Side-chain substitutions in a minibinder against a Streptomyces HAAS signaling domain-containing protein

Target sequence, possibly a single domain of the protein: MGIESDQLVFDYLSRVGDLAQRRQLSSKARMGLVASLRDEIARQRKDGGADSPAAVRRILARLGPPDAVVSAVEDGGPALPGQRAVEEPGPWEAESRGGV

Starting binder, 70 residues: NPNSFYSAESLKMFLAFLEEKEEKIKKTRSKKFIRWAIRRLERYLAMEGISEELREEAERYLEILKKKLA

Modelled complex:
């Protein structure tokens, strides 16, 4: 089990905490969200039987980017998986066709 | 100086992570991980308002990790 997979998980959770704090979620809501995500990630790593960085990235992608997760909690819901490929978006980037 | 998530709560979370992963950290040869952890601890130690207990624990881990890097 490589420590790099654990680092990826910590970085994700830390970024969620950072965004939650910037969005002024209460300390209780922020700590609860981070704890829930940590437990869910640990569960999926165990169920998947694979503990590589690639497996962890797939789990994190299913949870969604930190911004989406924090936004879902602000709307009164728990952090729900089901997002895919949200991490790259920037719909945004379609317009960064800097060539012109 | 970005306004990242650096607070007493965040430091407690990181120290808990280091304690939980202590056995992997003892075995790792990843200088990249060790430098990342050192840098993060140094950022926490630059904050105001950290309790002396948390500061001492963070400094203890920092010394351990710096020895591993050497």
């Amino acid at each position: 089990m490589g420590i790099e997979s654990d680092q990826l998980v910590f970085d994700y959770l830390s970024r969620v905490g950072d965004l939650a704090q910037r969005r002024q979620l209460s300390s209780k809501a922020r700590m609860g969200l981070v704890a829930s995500l940590r437990d869910e990630i640990a569960r999926q790593r165990k169920d998947g039987g694979a503990d590589s960085p690639a497996a962890v990235r797939r789990i994190l992608a299913r949870l969604g980017p930190p911004d989406a997760v924090v936004s879902a909690v602000e709307d009164g819901g728990p952090a729900l998986p089901g997002q895919r490929a949200v991490e790259e978006p920037g719909p945004w980037e379609a317009e960064s066709r800097g060539g012109v | 100086n970005p306004n990242s998530f650096y607070s007493a709560e965040s430091l407690k979370m990181f120290l808990a992570f280091l304690e939980e992963k202590e056995e992997k950290i003892k075995k790792t040869r990843s200088k990249k991980f060790i430098r990342w952890a050192i840098r993060r601890l140094e950022r926490y130690l630059a904050m105001e308002g950290i309790s002396e207990e948390l500061r001492e624990e963070a400094e203890r881990y920092l010394e351990i990790l710096k020895k591993k890097l050497a």

The site lay mainly along the target's first helix, where hydrophobic Ile3 and Phe10 sat among polar Asp6, Gln7, Ser14 and Asp18, with Arg30 nearby. The starting binder covered it with two helices and an N-terminal loop. All structures here, and all gains, losses and ties, were computed rather than measured.

1. The first mutant combined Phe5Trp and Lys24Asn. Binder Phe5, in the loop, had packed against target Asp18 and hydrogen-bonded to it through the backbone, while Lys24, in the first helix, had rested on target Ile3 and formed a salt bridge with Asp6. The mutant ranked far lower than the start and had no reliable binding mode. Short, neutral asparagine cannot make that salt bridge, although the bulkier tryptophan may also have interfered.

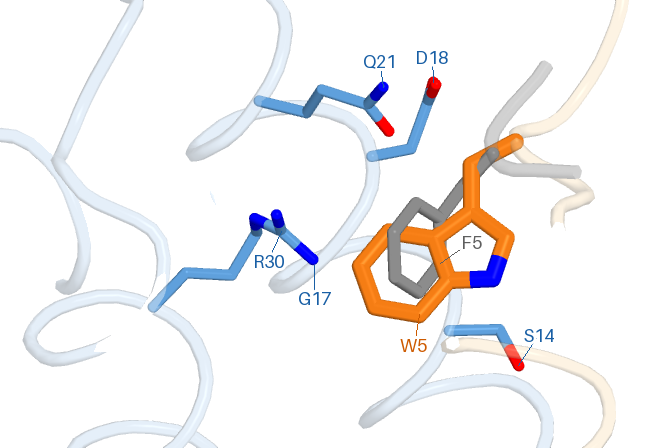
Phe5Trp near target Ser14, Asp18 and Gln21, with the old side chain gray, the new one orange and target residues blue. The close-ups each come from a single predicted structure, whose polar contacts are dashed; some don't hold up in repeat predictions, and the text doesn't count them.

2. Phe14Tyr and Lys21Glu both altered the binder's first helix. Phe14 had touched target Phe10, and Lys21 had lain against target Ile3 and Asp6, pairing with the latter's charge. This was a much poorer predicted binder, whose position on the target was uncertain. Glutamate would plausibly repel Asp6, and the tyrosine hydroxyl may have been an added cost.

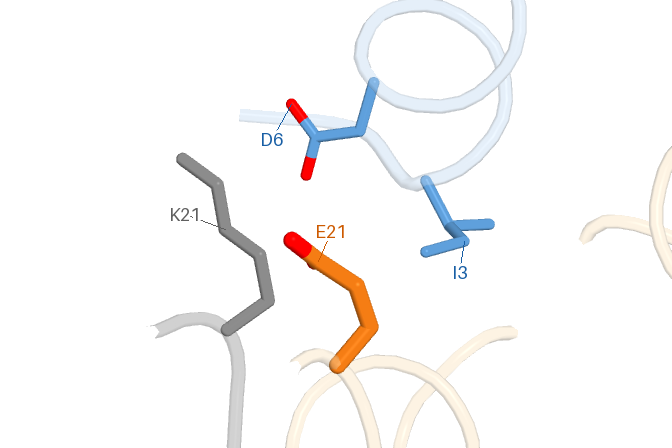
Lys21Glu beside target Ile3 and Asp6.

3. Glu9Thr and Lys24Gln replaced the binder's salt-bridge partners for target Arg30 and Asp6, respectively. Together they were predicted to destabilize the complex greatly, and no dependable pose emerged. Both new side chains are neutral, so lost charge pairing at either end of the helix was a likely cause.

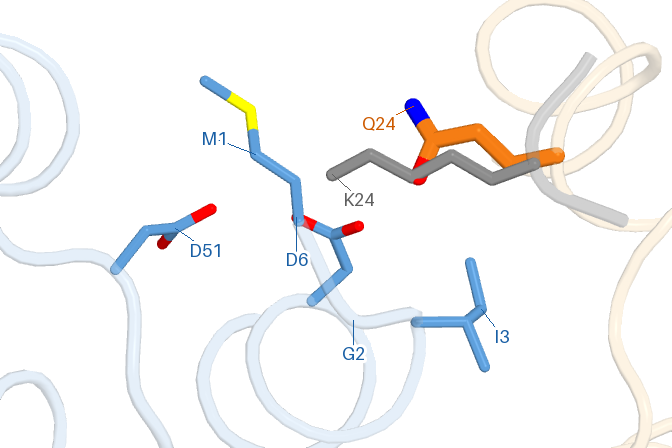
Lys24Gln in an overlay with target Gly2, Ile3 and Asp6.

4. Glu9Trp and Lys24Met put hydrophobic side chains at the same binder positions, opposite target Arg30 and Asp6. The mutant ranked far below the start and could not be placed with confidence. Methionine resembles the nonpolar stem of lysine, but neither it nor tryptophan could supply the missing charges.

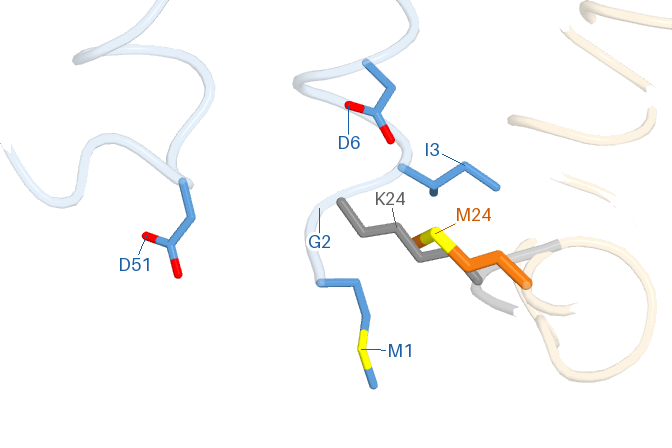
Lys24Met near target Gly2, Ile3 and Asp6.

5. Asn3Met changed a binder loop residue that had grazed target Asp18 and Arg22, and Phe17Leu changed a first-helix ring packed against target Asp6 and Phe10. Predicted binding became much poorer, with no trustworthy pose. Because Asn3 had been peripheral, the lost aromatic surface at position 17 was the likelier explanation.

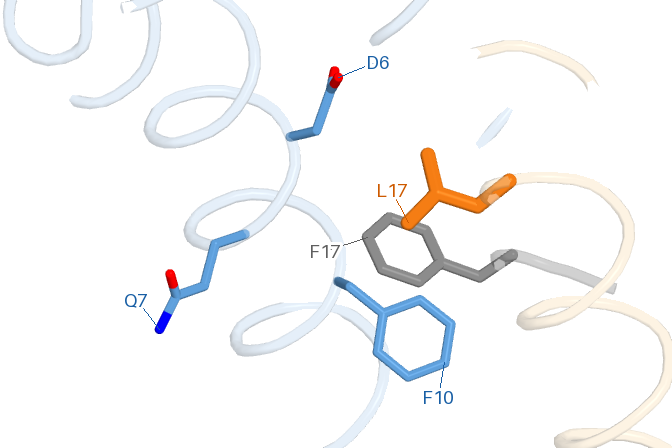
Phe17Leu beside target Asp6, Gln7 and Phe10.

6. Met13Phe was paired with Ser51Lys. Binder Met13, in the first helix, had packed against target Phe10, whereas Ser51 lay in a loop without lasting target contact. The mutant ranked higher and became the current lead. Phe13 retained the Phe10 contact and also reached target Leu13 and Val34, while Lys51 stayed off the interface. The broad ring probably filled this hydrophobic patch more fully, though it was not tested alone.

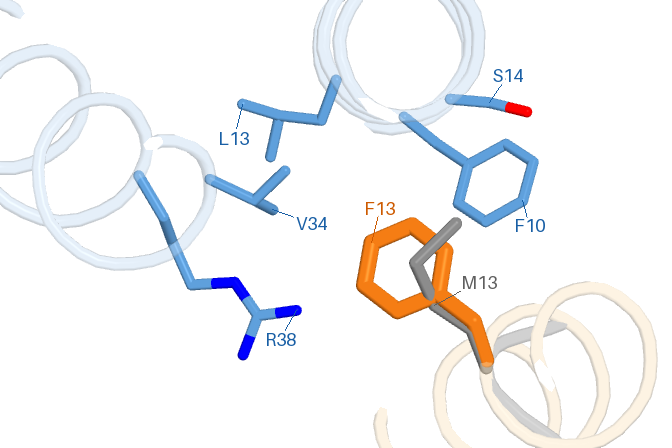
Met13Phe in an overlay with target Phe10, Leu13, Ser14 and Val34.

7. Lys24Tyr replaced a binder contact with target Ile3 and Asp6, and Lys32Arg changed a second-helix residue lying near the like charge of target Arg57. The result was a far poorer predicted binder than the current lead, lacking a credible pose. Arginine preserved the charge at position 32, which pointed to the lost Asp6 salt bridge as the larger disturbance.

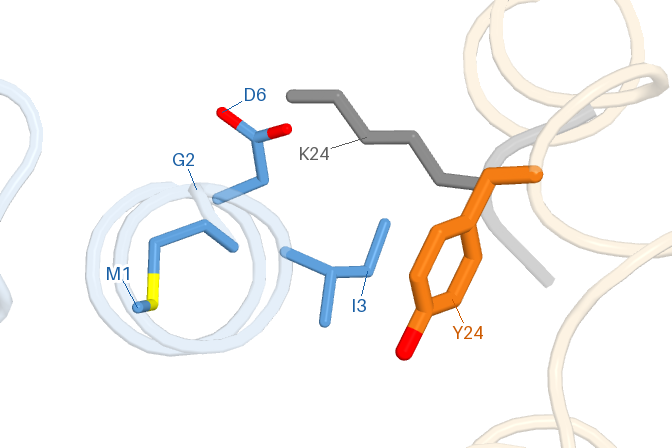
Lys24Tyr near target Gly2, Ile3 and Asp6.

8. Lys12Tyr and Lys24Leu followed. Binder Lys12 had made no persistent target contact, whereas Lys24 had engaged target Ile3 and Asp6. The pair was predicted to destabilize the complex severely, leaving its geometry unresolved. Leucine could suit Ile3 but offered nothing to the carboxylate of Asp6, again suggesting a need for positive charge.

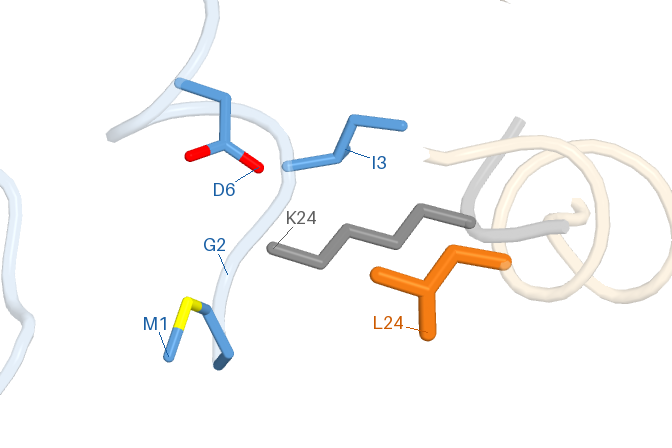
Lys24Leu near target Gly2, Ile3 and Asp6.

9. Phe5Val and Ser7Thr modified the binder's N-terminal loop. In the current lead, Phe5 had packed against target Asp18 and Gln21, and Ser7 had made no stable contact. The substitutions were predicted to stabilize the complex, and this mutant took over as the current lead. Val5 packed against Asp18 and regained the backbone hydrogen bond to it, Thr7 brushed Gln21, and binder Glu9 picked up target Met31. The compact valine may have let the loop settle closer, though threonine could have contributed.

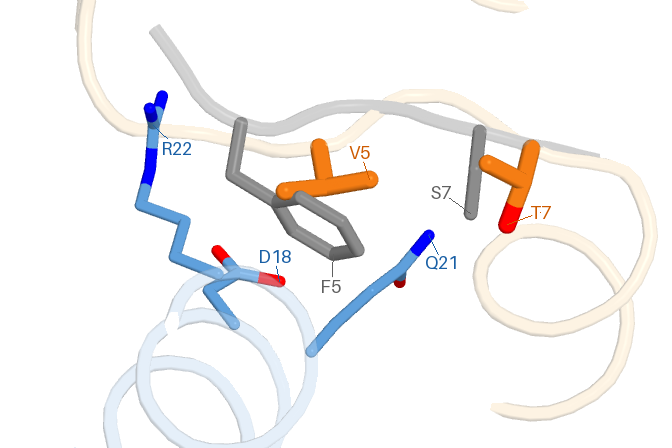
Phe5Val and Ser7Thr near target Asp18, Gln21 and Arg22.

10. Asn1Ser and Lys32Arg changed binder residues that had no sustained target contact in the current lead. This mutant was a better predicted binder and became the new current lead. Ser1 remained free, Arg32 just reached target Glu4, and binder Val5 gained packing against target Arg22. Attraction between Arg32 and Glu4 may have helped, but these small changes did not clearly explain the gain.

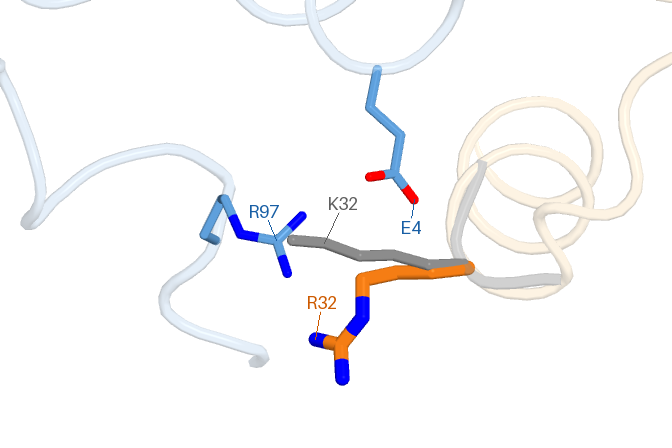
Lys32Arg in an overlay with target Glu4 and Arg97.

11. Ser1Asn and Ser4Pro came next, the former at the binder's free terminus and the latter at a loop position skimming target Asp18 and Arg22. The ranking was essentially unchanged, so the current lead was kept. Asn1 packed against target Arg15, and Pro4 made the same light contacts as serine. This edge of the interface appeared tolerant.

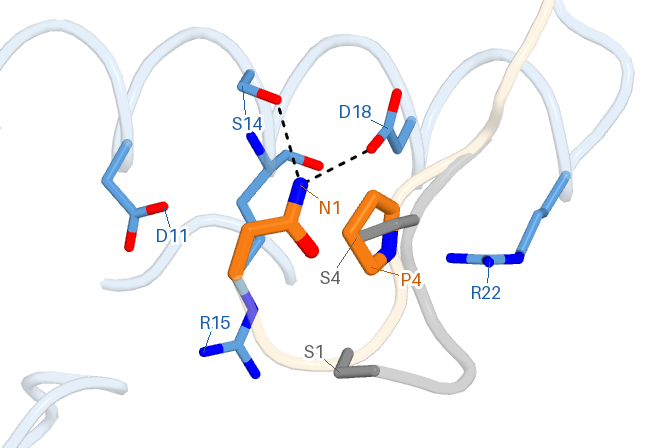
Ser1Asn and Ser4Pro in an overlay with target Arg15, Asp18 and Arg22.

12. Phe17Arg and Phe33Tyr altered a ring on each binder helix. Phe17 had covered target Asp6 and Phe10, and Phe33 had covered target Ile3 and Gln7. The mutant ranked far lower, and its docking was uncertain. Although arginine might pair with Asp6, it probably replaced the phenyl ring poorly beside Phe10. The tyrosine's share of the loss was unknown.

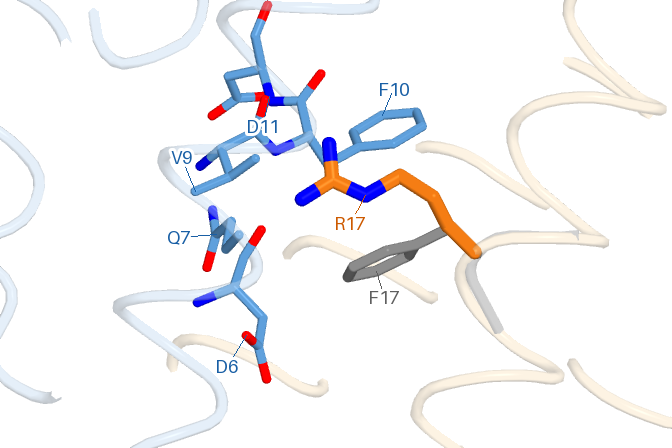
Phe17Arg in an overlay with target Asp6, Gln7 and Phe10.

13. Phe13Met was combined with Ser30Ala. Binder Phe13 had contacted target Phe10, Leu13, Ser14 and Val34, while Ser30, in the loop between the helices, had packed against and hydrogen-bonded to target Glu4. A poorer predicted binder resulted. Met13 kept only Phe10 and Ser14, and Ala30 touched Glu4 without the hydrogen bond. Binder Val5 and Arg40 also lost their packing against target Arg22 and Phe10, respectively. Both the ring and the hydroxyl may have mattered.

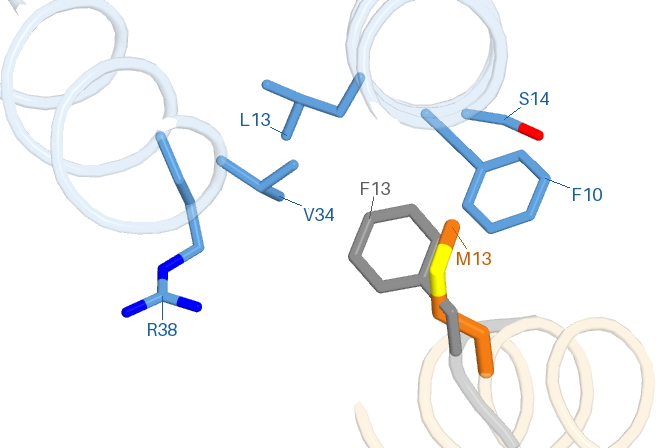
Phe13Met near target Phe10, Leu13, Ser14 and Val34.

14. Phe13His and Ser30Thr revisited the binder's contacts with the target's Phe10 patch and Glu4. The predicted effect was a large destabilization. His13 made only glancing contact with Phe10, and Thr30 packed against Glu4 but formed no hydrogen bond despite its hydroxyl. A smaller, polar ring was probably a poor match for the hydrophobic patch.

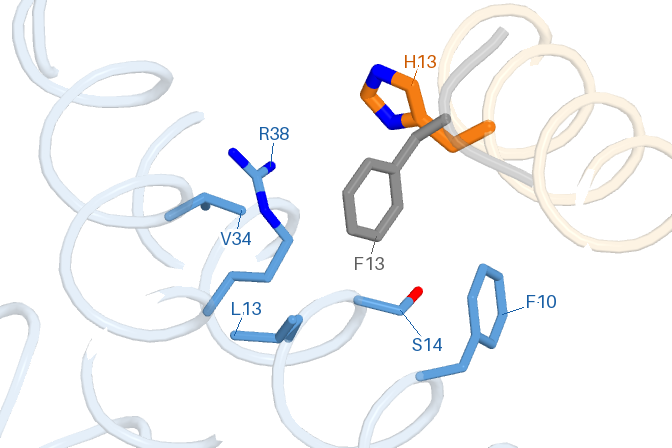
Phe13His near target Phe10, Leu13, Ser14 and Val34.

15. Val5Ile and Ser30Pro changed two binder loops. Val5 had packed against target Asp18 and Arg22, with a backbone hydrogen bond to Asp18, and Ser30 had hydrogen-bonded to target Glu4. The mutant ranked well below the current lead. Ile5 held no lasting contact, Pro30 lay against target Ile3 instead of Glu4, and binder Ile25 lost Ile3. Proline may have reshaped its loop, but the contacts did not explain why isoleucine disengaged.

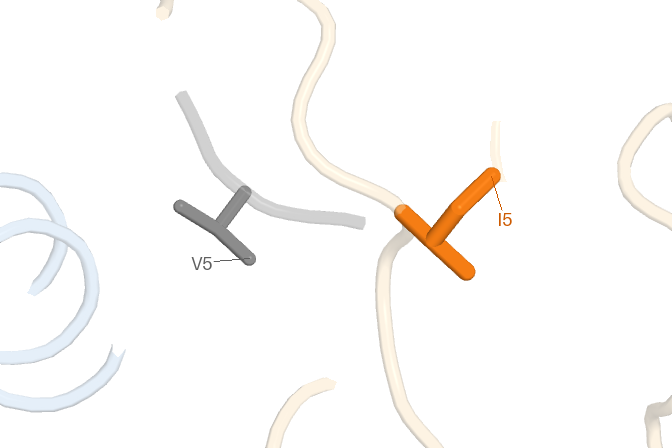
Val5Ile in an overlay, with no target residue close enough to be drawn.

16. Phe13His and Phe33Met replaced the binder rings facing the target's Phe10 patch and its Ile3 and Gln7, respectively. This was a much poorer predicted binder, with no convincing pose. Histidine had already made little contact in mutant 14, and flexible methionine may have loosened the packing further.

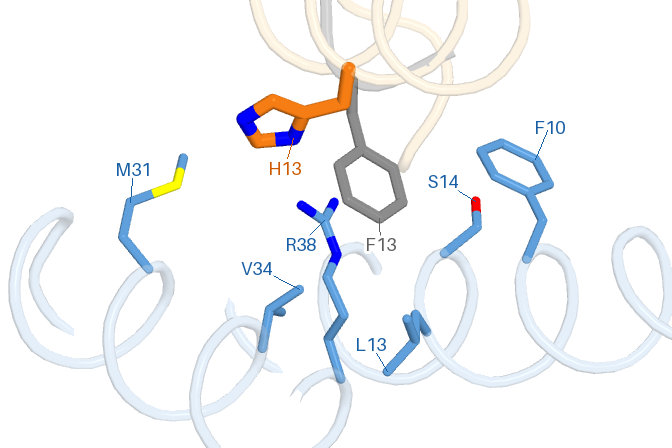
Phe13His in an overlay with target Phe10, Leu13, Met31 and Val34.

17. Phe14Tyr accompanied Thr28Phe. Binder Phe14 had packed against target Phe10, and Thr28, in the loop between the helices, against target Ile3. The ranking fell sharply, and the binder could not be positioned reliably. Both mutants carrying Tyr14 thus fared badly, perhaps from burying a hydroxyl, although here a large ring may also have crowded Ile3.

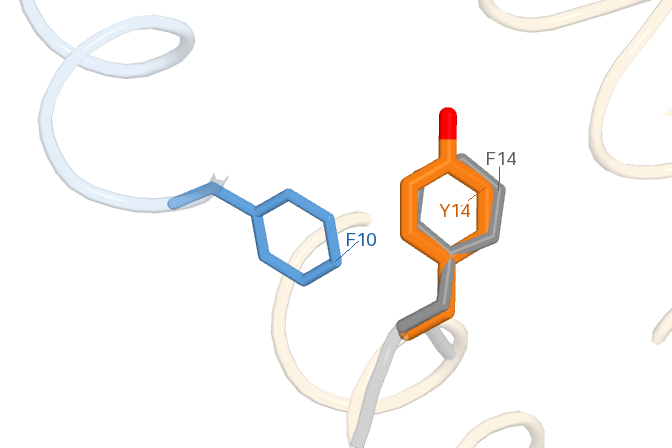
Phe14Tyr in an overlay with target Phe10.

18. Thr7Ser changed a binder residue that had lightly touched target Gln21. Arg40Met changed a second-helix residue that had packed against target Phe10 and hydrogen-bonded to Ser14. The mutant ranked lower. Ser7 still brushed Gln21, but Met40 scarcely reached Phe10 and lost the hydrogen bond. Binder Val5 also lost its backbone bond to target Asp18 and its packing against Arg22. Arginine's combination of length and a polar tip probably suited this position.

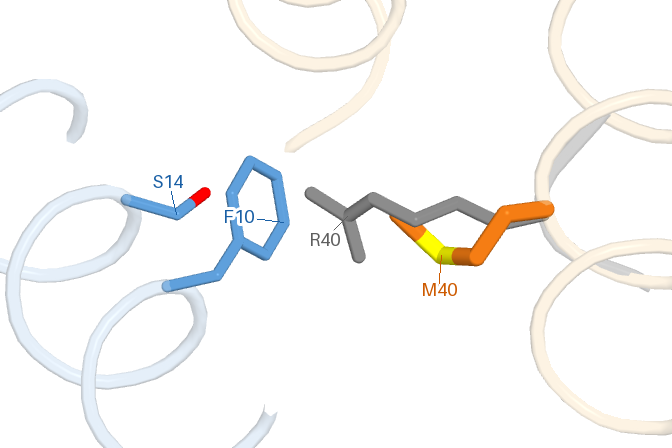
Arg40Met beside target Phe10 and Ser14.

19. Phe13Gln and Lys24Leu replaced the binder's ring on the target's Phe10 patch and a lysine that had engaged target Ile3 and Asp6. They were predicted to destabilize the complex strongly. Gln13 hardly met Phe10, and Leu24 kept the Ile3 packing without the salt bridge. Binder Val5 and Arg40 again lost their packing against target Arg22 and Phe10. Reduced hydrophobic coverage and lost charge pairing probably both contributed.

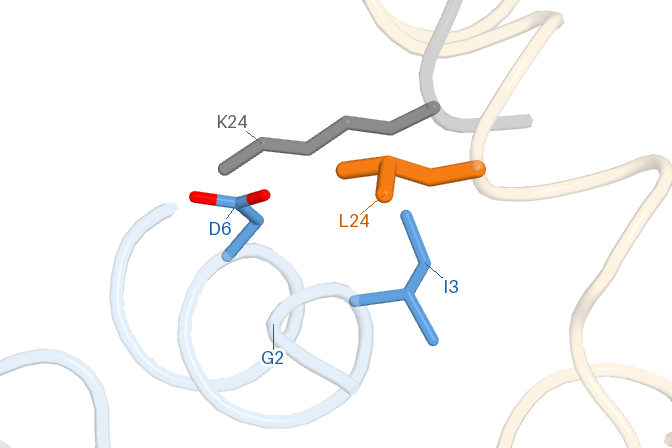
Lys24Leu beside target Gly2, Ile3 and Asp6.

The best design overall was mutant 10, which carried Asn1Ser, Phe5Val, Ser7Thr, Met13Phe, Lys32Arg and Ser51Lys. It ranked far higher than the start, and its interface was predicted with confidence.

Final binder: SPNSVYTAESLKFFLAFLEEKEEKIKKTRSKRFIRWAIRRLERYLAMEGIKEELREEAERYLEILKKKLA

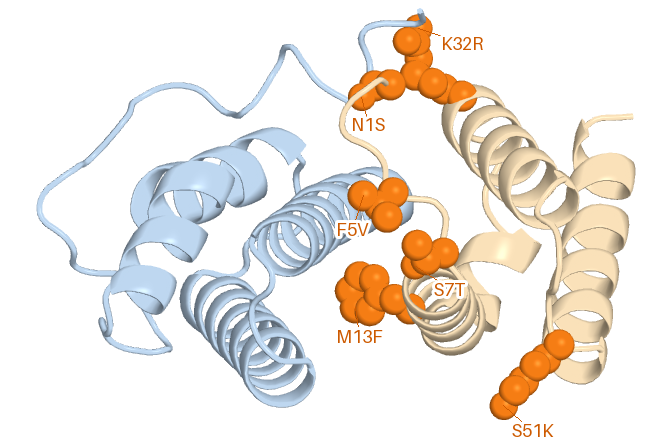
The final complex, with the target pale blue, the binder pale orange and side chains that differ from the start as orange spheres.

Since substitutions came in pairs, the preferences at single positions remained inferences. The predictions favored an aromatic cluster around target Phe10, formed by binder Phe13, Phe14, Phe17 and Trp36, with Phe13 extending to target Leu13 and Val34. Binder Ile25, Thr28 and Phe33 covered target Ile3, as did Lys21 and Lys24, whose positive tips paired with target Asp6. Around this core, the favored binder had Glu9 opposite target Arg30, Ser30 hydrogen-bonded to target Glu4, Arg40 reaching target Ser14, and a compact Val5 with its backbone bonded to target Asp18.

The predictions disfavored mutants with neutral residues at binder position 24, a negative charge at 21, or polar or non-aromatic replacements for the phenylalanines at 13, 14, 17 and 33. They also went against those that gave up the polar contacts of Glu9, Ser30 or Arg40, or carried something larger than valine at position 5.